# Designing a minibinder against a TusE/DsrC/DsvC sulfur relay protein

An arginine on one of the target's helices meets two acidic side chains and a tryptophan from the starting binder. The target is a TusE/DsrC/DsvC family sulfur relay protein from a Hyphomicrobiales bacterium, and the binder is a 67-residue helical miniprotein.

Target sequence: MHDILHPSQTGQNNEFPNAPVGWTTTEAQEKALAFGIKLGEDHWELVKVLQGCYAEDQNPPVRRLCDALAAVFKPRGGRKYLQQLFPGGPVTQGCAIAGLEPPAGTTNGSVGSVQ

Starting binder: SAEEEIEEFLNPDKSDDDIEDLLWMRLIELENQILQSGGKDPEVIKKYEKIKRIYEKFLKRREEKAA

Co-folded model of the target and the binder:
Amino acid sequence: MHDILHPSQTGQNNEFPNAPVGWTTTEAQEKALAFGIKLGEDHWELVKVLQGCYAEDQNPPVRRLCDALAAVFKPRGGRKYLQQLFPGGPVTQGCAIAGLEPPAGTTNGSVGSVQ
Amino acid sequence: SAEEEIEEFLNPDKSDDDIEDLLWMRLIELENQILQSGGKDPEVIKKYEKIKRIYEKFLKRREEKAA
């Protein structure tokens, strides 16, 4: 149910207002472990950014994801820092961890109900 | 090949912003290929590592110019 006013998240780092149905932080940690990633505060922030993009557009173009991540992480080292956080790719691994389908145009085929 | 793509990205007719975007987008494509192949295609991994190293050097050069 989303019929009540829900303030933007400020100051707290454990709320995921745009998470897919059934997604949990435990599931995300298990997927990250499979990639060799220990999720920290910046990883979780990236997950929130990606989930927000998919809430606005069920099939966002990859450039929109890249722009959104660049805007948020620019003061923290930008794209270079994002690659350090996610050695296998912040968009690719980030979507997998966030419970999101890969963005259109970055797969070699249908990987689910994307369009 | 990776070398031919790298020479194209270093073309002086492209702005630094355009070069950065092209390299970033290419890395995302390779990262998806690696994930989908389960890391079992060594040629894709080799190409990815070359382009990633060039991208990191490019970002460092941009950082020095912006400072």
């Amino acid at each position: 149910m989303h019929d009540i006013l829900h303030p933007s998240q400020t100051g707290q780092n454990n709320e995921f207002p745009n998470a897919p149905v059934g997604w949990t932080t435990t599931e995300a940690q298990e997927k990250a472990l499979a990639f060799g990633i220990k999720l920290g505060e910046d990883h979780w922030e990236l997950v929130k950014v990606l989930q927000g993009c998919y809430a606005e557009d069920q099939n966002p173009p990859v450039r929109r994801l890249c722009d959104a991540l660049a805007a948020v992480f620019k003061p923290r080292g930008g794209r270079k820092y994002l690659q350090q956080l996610f050695p296998g790719g912040p968009v690719t691994q980030g979507c997998a961890i966030a419970g999101l389908e890969p963005p259109a145009g970055t797969t070699n085929g249908s990987v689910g109900s994307v369009q | 090949s990776a070398e031919e793509e790298i020479e194209e990205f270093l073309n002086p007719d492209k702005s630094d912003d355009d070069i950065e975007d092209l390299l970033w987008m290419r890395l995302i494509e390779l990262e998806n290929q690696i994930l989908q192949s389960g890391g079992k295609d060594p040629e894709v991994i080799k190409k990815y590592e070359k382009i990633k190293r060039i991208y990191e050097k490019f970002l460092k050069r941009r950082e020095e110019k912006a400072a």

That arginine is R79. From the binder's second helix, E20 and D21 form salt bridges with it, and W24 lies against it. Farther along, binder residues I28, E31 and N32 face a stretch of target running from a glycine-rich loop into a short helix, G88 to T92. The binder's third helix reaches the target's K80 through L59.

All structures and binding changes here are a computer model's predictions, not measurements. Each design makes one or more swaps in the parent, the best design so far, and is compared with it.

## The second helix, from R79 to the glycine loop

The first design combines E31N and N32G in the second helix with K52E in the third, and is expected to be a weaker binder. In the parent, E31 rests on the target's G88, G89 and T92, N32 hydrogen-bonds to its T92 and T106, and K52 only grazes the target. The variant cannot be placed reliably. Glycine removes a hydrogen-bonding side chain and tends to loosen helices, but any of the swaps could contribute.

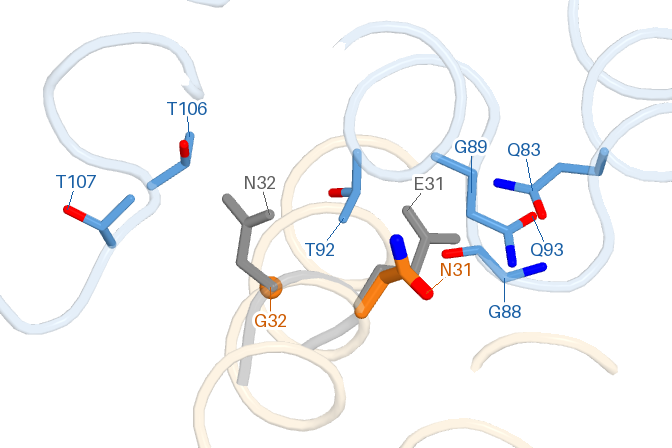
N32G and E31N, laid onto the parent's pose near target G88, G89, T92 and T106, with old side chains gray, new ones orange and target residues blue. The close-ups each come from a single predicted structure, whose polar contacts are dashed; the text follows the consensus of the predictions, so the two can differ.

E20Q also gives a weaker predicted binder. Glutamine keeps roughly the shape of glutamate but lacks the charge for a salt bridge with the target's R79. No dependable pose emerges, and the likely lesson is that the charge itself matters.

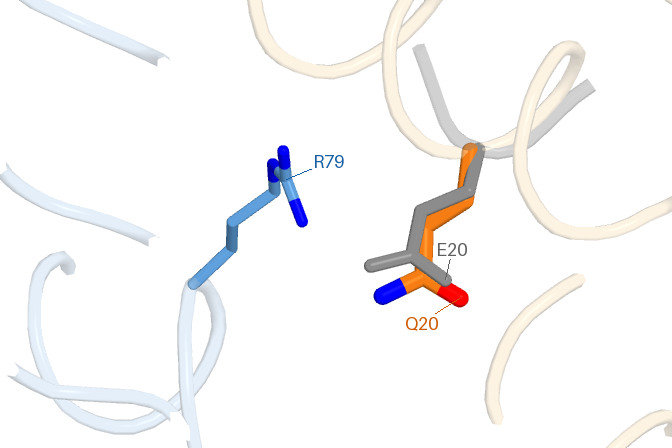
E20Q beside target R79.

With I28L, E31G and Q36R together, all in the second helix, binding is expected to weaken. The parent's I28 sits against the target's V62 and V91, and E31 covers the glycine loop, while Q36 has no lasting partner. The new arrangement is uncertain, and the effects cannot be separated here.

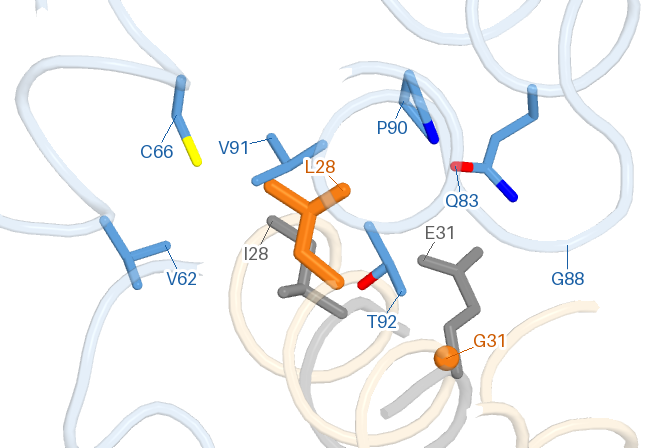
I28L and E31G near target V62, G88, V91 and T92.

I28L alone is likewise expected to make a weaker binder, again without a settled pose. Leucine is as large and as hydrophobic as isoleucine, but branches one carbon farther from the backbone. The target surface around V62 and V91 therefore seems sensitive to shape.

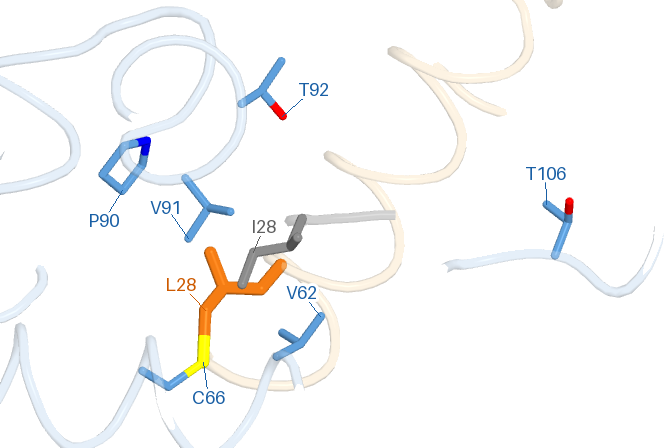
I28L among target V62, C66, P90 and V91.

E31Q yields a design expected to be a stronger binder. Glutamine stays against the target's G88 and G89, gives up T92, and hydrogen-bonds to Q83. An amide can donate hydrogen bonds as well as accept them, and it probably costs less than a charge to tuck against this uncharged loop. Elsewhere, the binder's D17 gains a salt bridge with R79, D21 packs against that arginine, and I28 trades V62 for C66. This design becomes the parent.

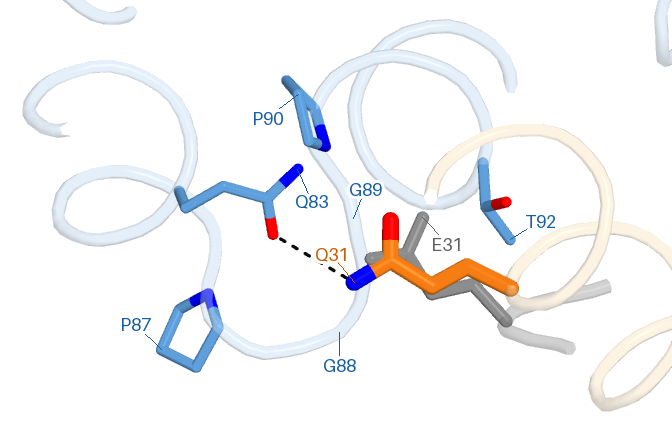
E31Q with target Q83, G88, G89 and T92.

L27I, one helical turn earlier, lowers the predicted affinity. Both side chains merely brush the target's Q83, although the binder's D21 loses its packing against R79. The local contacts do not explain the result; isoleucine's lower preference for helices may play a part.

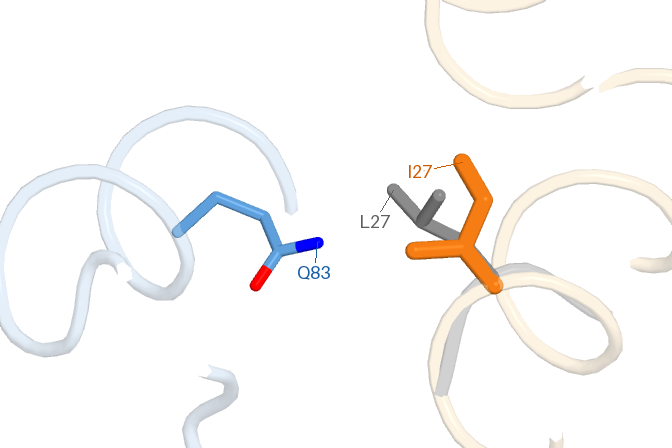
L27I next to target Q83.

The I28W design is expected to be a much weaker binder. Isoleucine in the parent nestles among the target's C66, P90 and V91, whereas the tryptophan variant has no trustworthy pose. The large ring is probably too bulky. Taken with I28L, this suggests a close fit that hydrophobicity alone cannot satisfy.

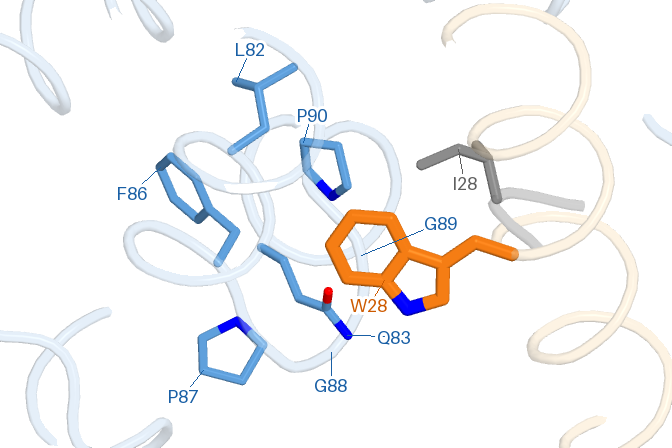
I28W near target L82, Q83 and the F86 to P90 stretch.

## The third helix beside R79 and K80

Y55E produces a large drop in predicted binding. The tyrosine makes only glancing contact with the target's R79 and K80, and an acid might look like a natural partner for them, yet the variant finds no convincing placement. The ring may help support the binder's helices, which its slight target contacts would not reveal.

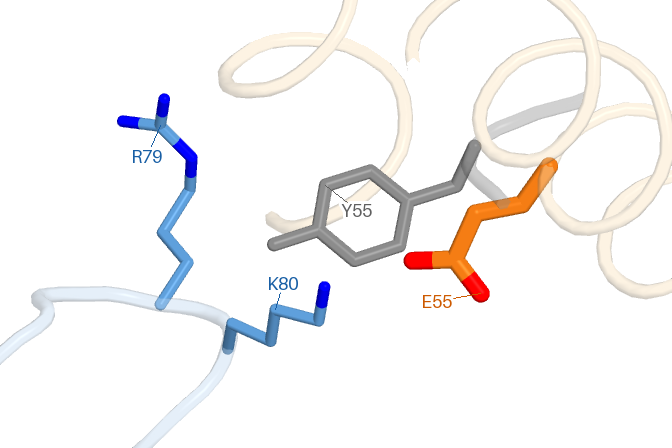
Y55E near target R79 and K80.

Y55F is expected to make a stronger binder. Phenylalanine keeps the ring, sheds the hydroxyl and now packs against the target's R79, although the binder's N32 loses a backbone hydrogen bond to T92. Arginine offers a flat end group and a hydrocarbon stem, both plausible surfaces for a nonpolar ring. The new parent carries E31Q and Y55F.

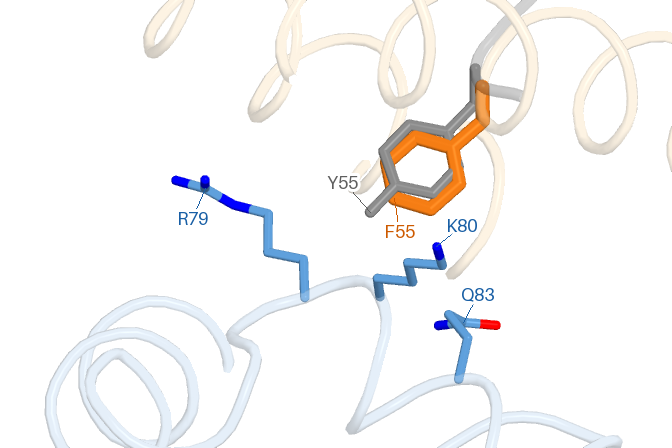
Y55F with target R79, K80 and Q83.

## The acidic cluster and the central ring

A design with E20R, D21E and L35T, all in the second helix, is predicted to bind far more weakly. The parent's E20 pairs with the target's R79, D21 bridges R63 and R79, and L35 lies on the target's F35 and T92. Both ends of the helix's contact face change at once, and the resulting pose is unresolved.

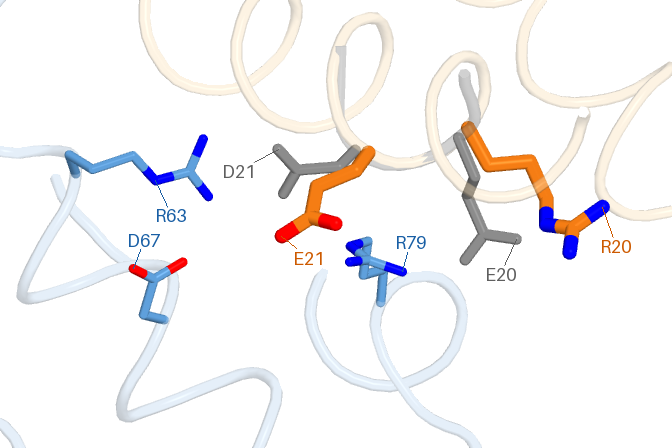
D21E and E20R, laid onto the parent's pose, near target R63, D67 and R79.

E20R by itself is enough to give a much weaker expected binder, with no reliable pose. It puts a positive charge where glutamate paired with the target's R79, so repulsion is a reasonable inference. Neutralizing and reversing the charge both point to a need for an acid here.

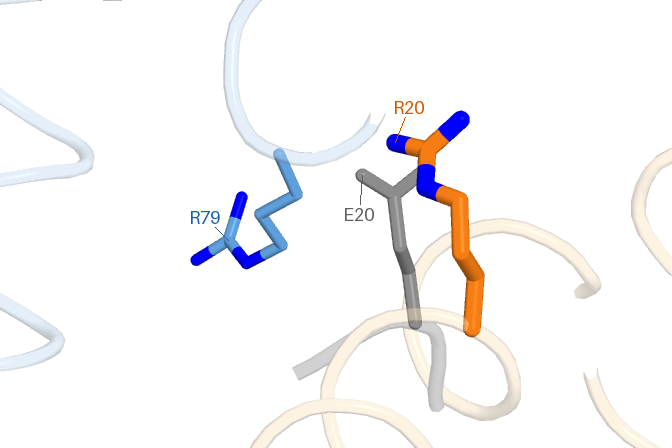
E20R beside target R79.

Combining W24F, N32L and F55M leaves predicted binding about the same. The smaller ring at 24 keeps the target's C66, R79, L82 and Q83, exchanging A70 for P90. Where N32 packed only against T92, leucine also reaches V62, V91, P103 and G105. Methionine at 55, however, has no steady contact, and the binder's L27 and Q31 lose their packing on Q83 and G88, respectively. Gains and losses may cancel, and the parent is retained.

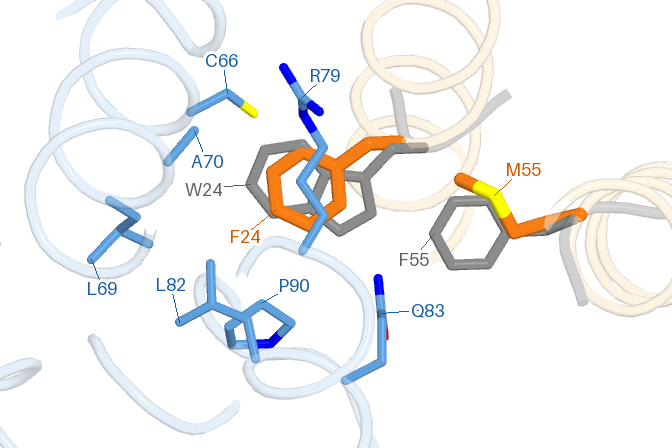
W24F and F55M with target C66, A70, R79, L82, Q83 and P90.

D21E alone is expected to be a far weaker binder. Aspartate forms salt bridges with both R63 and R79 of the target, despite the like charge of D67 nearby. Glutamate remains near D67 and keeps R63 but loses R79, while the binder's W24 slips off A70. One extra methylene apparently spoils the geometry needed to serve both arginines.

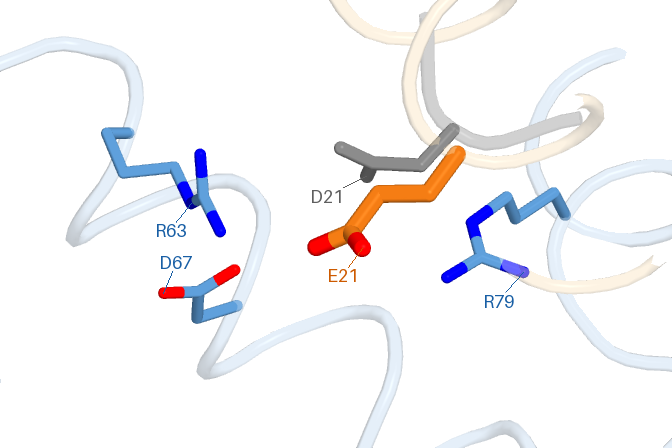
D21E among target R63, D67 and R79.

## The face along Q83 and P90

Q31E restores the starting residue, and predicted binding falls sharply. Glutamate still lies on the target's G88 and G89 and regains T92, but the hydrogen bond to Q83 disappears. So do three more distant binder-to-target contacts: D17 with R79, W24 with A70, and M25 with C66. The amide seems to help seat the whole helix.

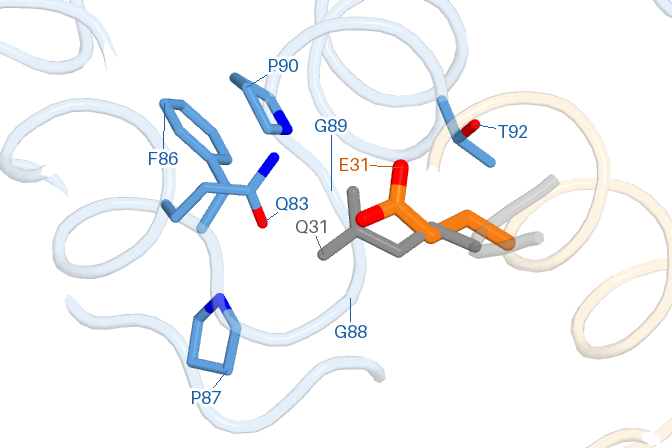
Q31E with target Q83, G88, G89 and T92.

When Q31E comes with W24F and K50R, the design is expected to be a weaker binder than the parent. Position 31 again loses its bond to the target's Q83, and F24 lacks tryptophan's contacts with A70 and Q83, though it picks up P90. Neither lysine nor arginine at 50 holds on to the target. The drop is milder than with Q31E alone, perhaps helped by a new hydrogen bond from the binder's K52 to the backbone of P87, but neither added swap can be singled out.

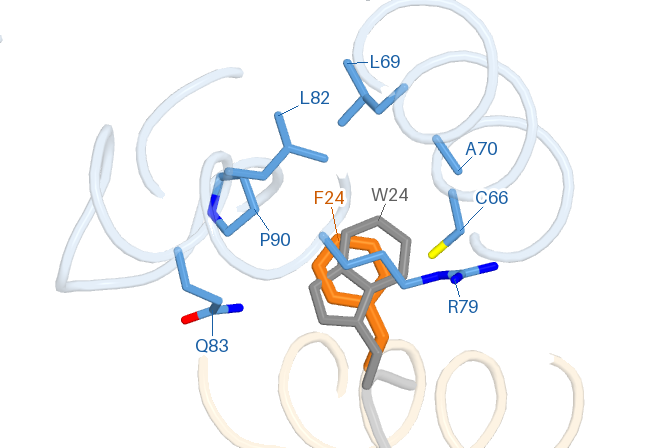
W24F among target C66, A70, R79, L82, Q83 and P90.

L27F, I28L and E29D, at consecutive positions in the second helix, give a much weaker predicted binder. In the parent, L27 leans on the target's Q83, I28 fits against C66, P90 and V91, and E29 just skims T107. The variant's placement is unclear. I28L was unfavorable alone in an earlier parent, making it a suspect, though the other swaps may add to the loss.

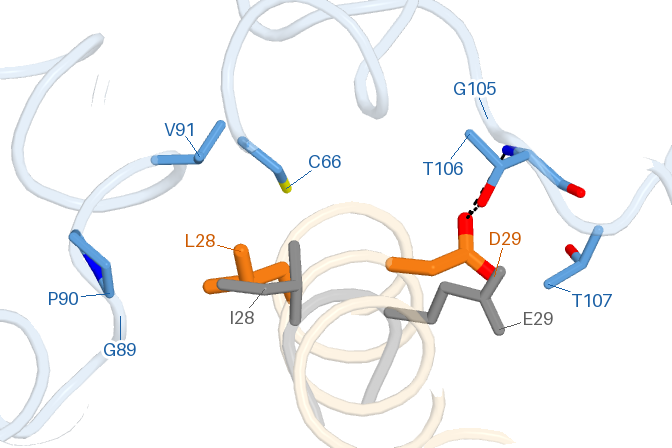
I28L and E29D near target C66, P90, V91 and T107.

Affinity is expected to fall steeply with D21Y, Q31L and Y48I. The first two swaps remove the acid that bridges the target's R63 and R79 and the amide that bonds to Q83; Y48, in the third helix, scarcely reaches P87. There is no credible pose to inspect, but losing those polar partners is a plausible cause.

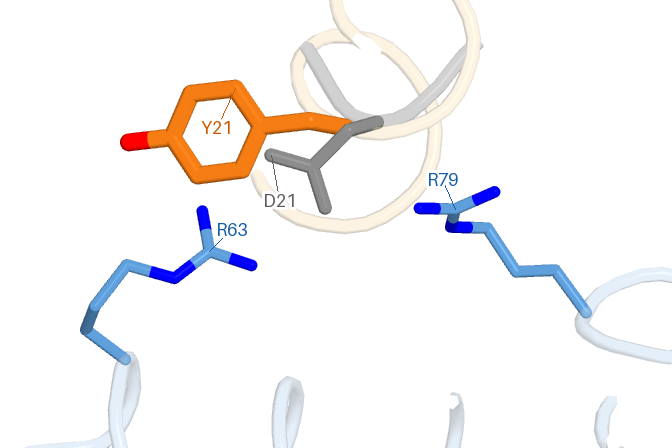
D21Y, laid onto the parent's pose, beside target R63 and R79.

## V62 and the loop around P103

E29Q, N32L and L59N together are expected to make a stronger binder. Q29 packs against the target's V62, where glutamate had only brushed T107. L32 extends beyond T92 to V62, V91, P103 and G105, a largely nonpolar patch that should suit leucine. N59 keeps the old contact with K80, while the binder's L35 gains P102 and F55 gains K80. N32L made the same contacts in the earlier combination that left predicted binding unchanged, and it is never tested alone, so the credit belongs to the group. All three swaps are kept.

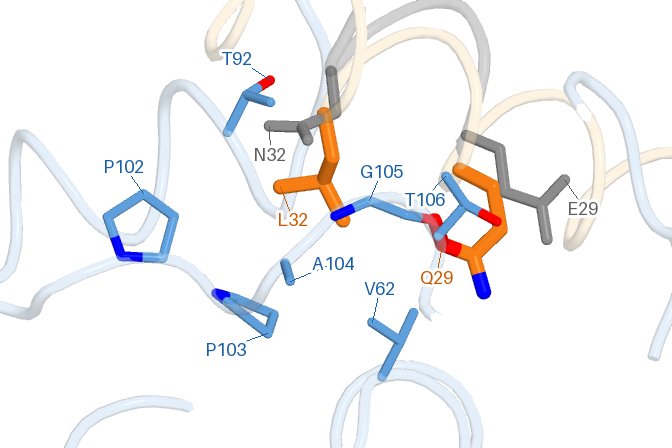
N32L and E29Q with target V62, T92 and the P102 to T106 loop.

## The complete interface

This last design is the best overall. It carries E29Q, E31Q, N32L, Y55F and L59N, has a confidently modelled interface, and is expected to be a far stronger binder than the starting design.

Final binder: SAEEEIEEFLNPDKSDDDIEDLLWMRLIQLQLQILQSGGKDPEVIKKYEKIKRIFEKFNKRREEKAA

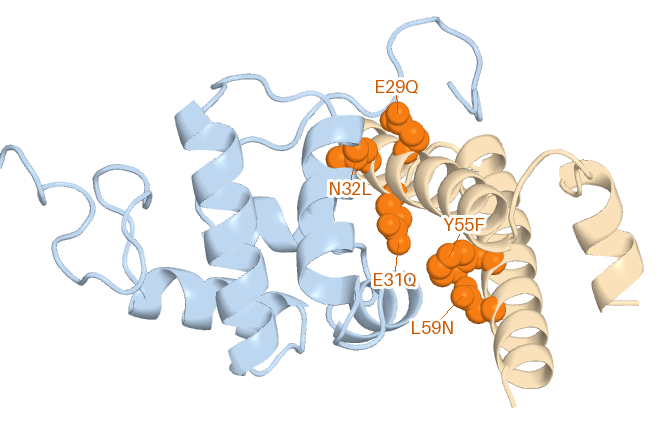
The final complex, with the target pale blue, the binder pale orange and side chains that differ from the start shown as orange spheres.

The predictions favor a precisely placed acidic cluster facing the target's R79: glutamate at binder position 20 and the shorter aspartate at 21, which also reaches R63, with D17 in support. They disfavor neutralizing or reversing the charge at 20, or lengthening the side chain at 21.

In the center, the favored binder has an aromatic ring at 24 against the target's C66, R79 and L82; tryptophan is retained, and phenylalanine is tried only in combinations. Position 28 prefers isoleucine to either leucine or tryptophan, and 27 prefers leucine to isoleucine. At 31, the predictions favor neutral glutamine, bonded to the target's Q83, over an acid.

Toward the edges, they favor phenylalanine at binder position 55 against the target's R79 and K80, where glutamate is costly despite the positive neighbors. Leucine at 32 covers the patch between the target's V62 and P103, and is favored in the company of Q29 and N59.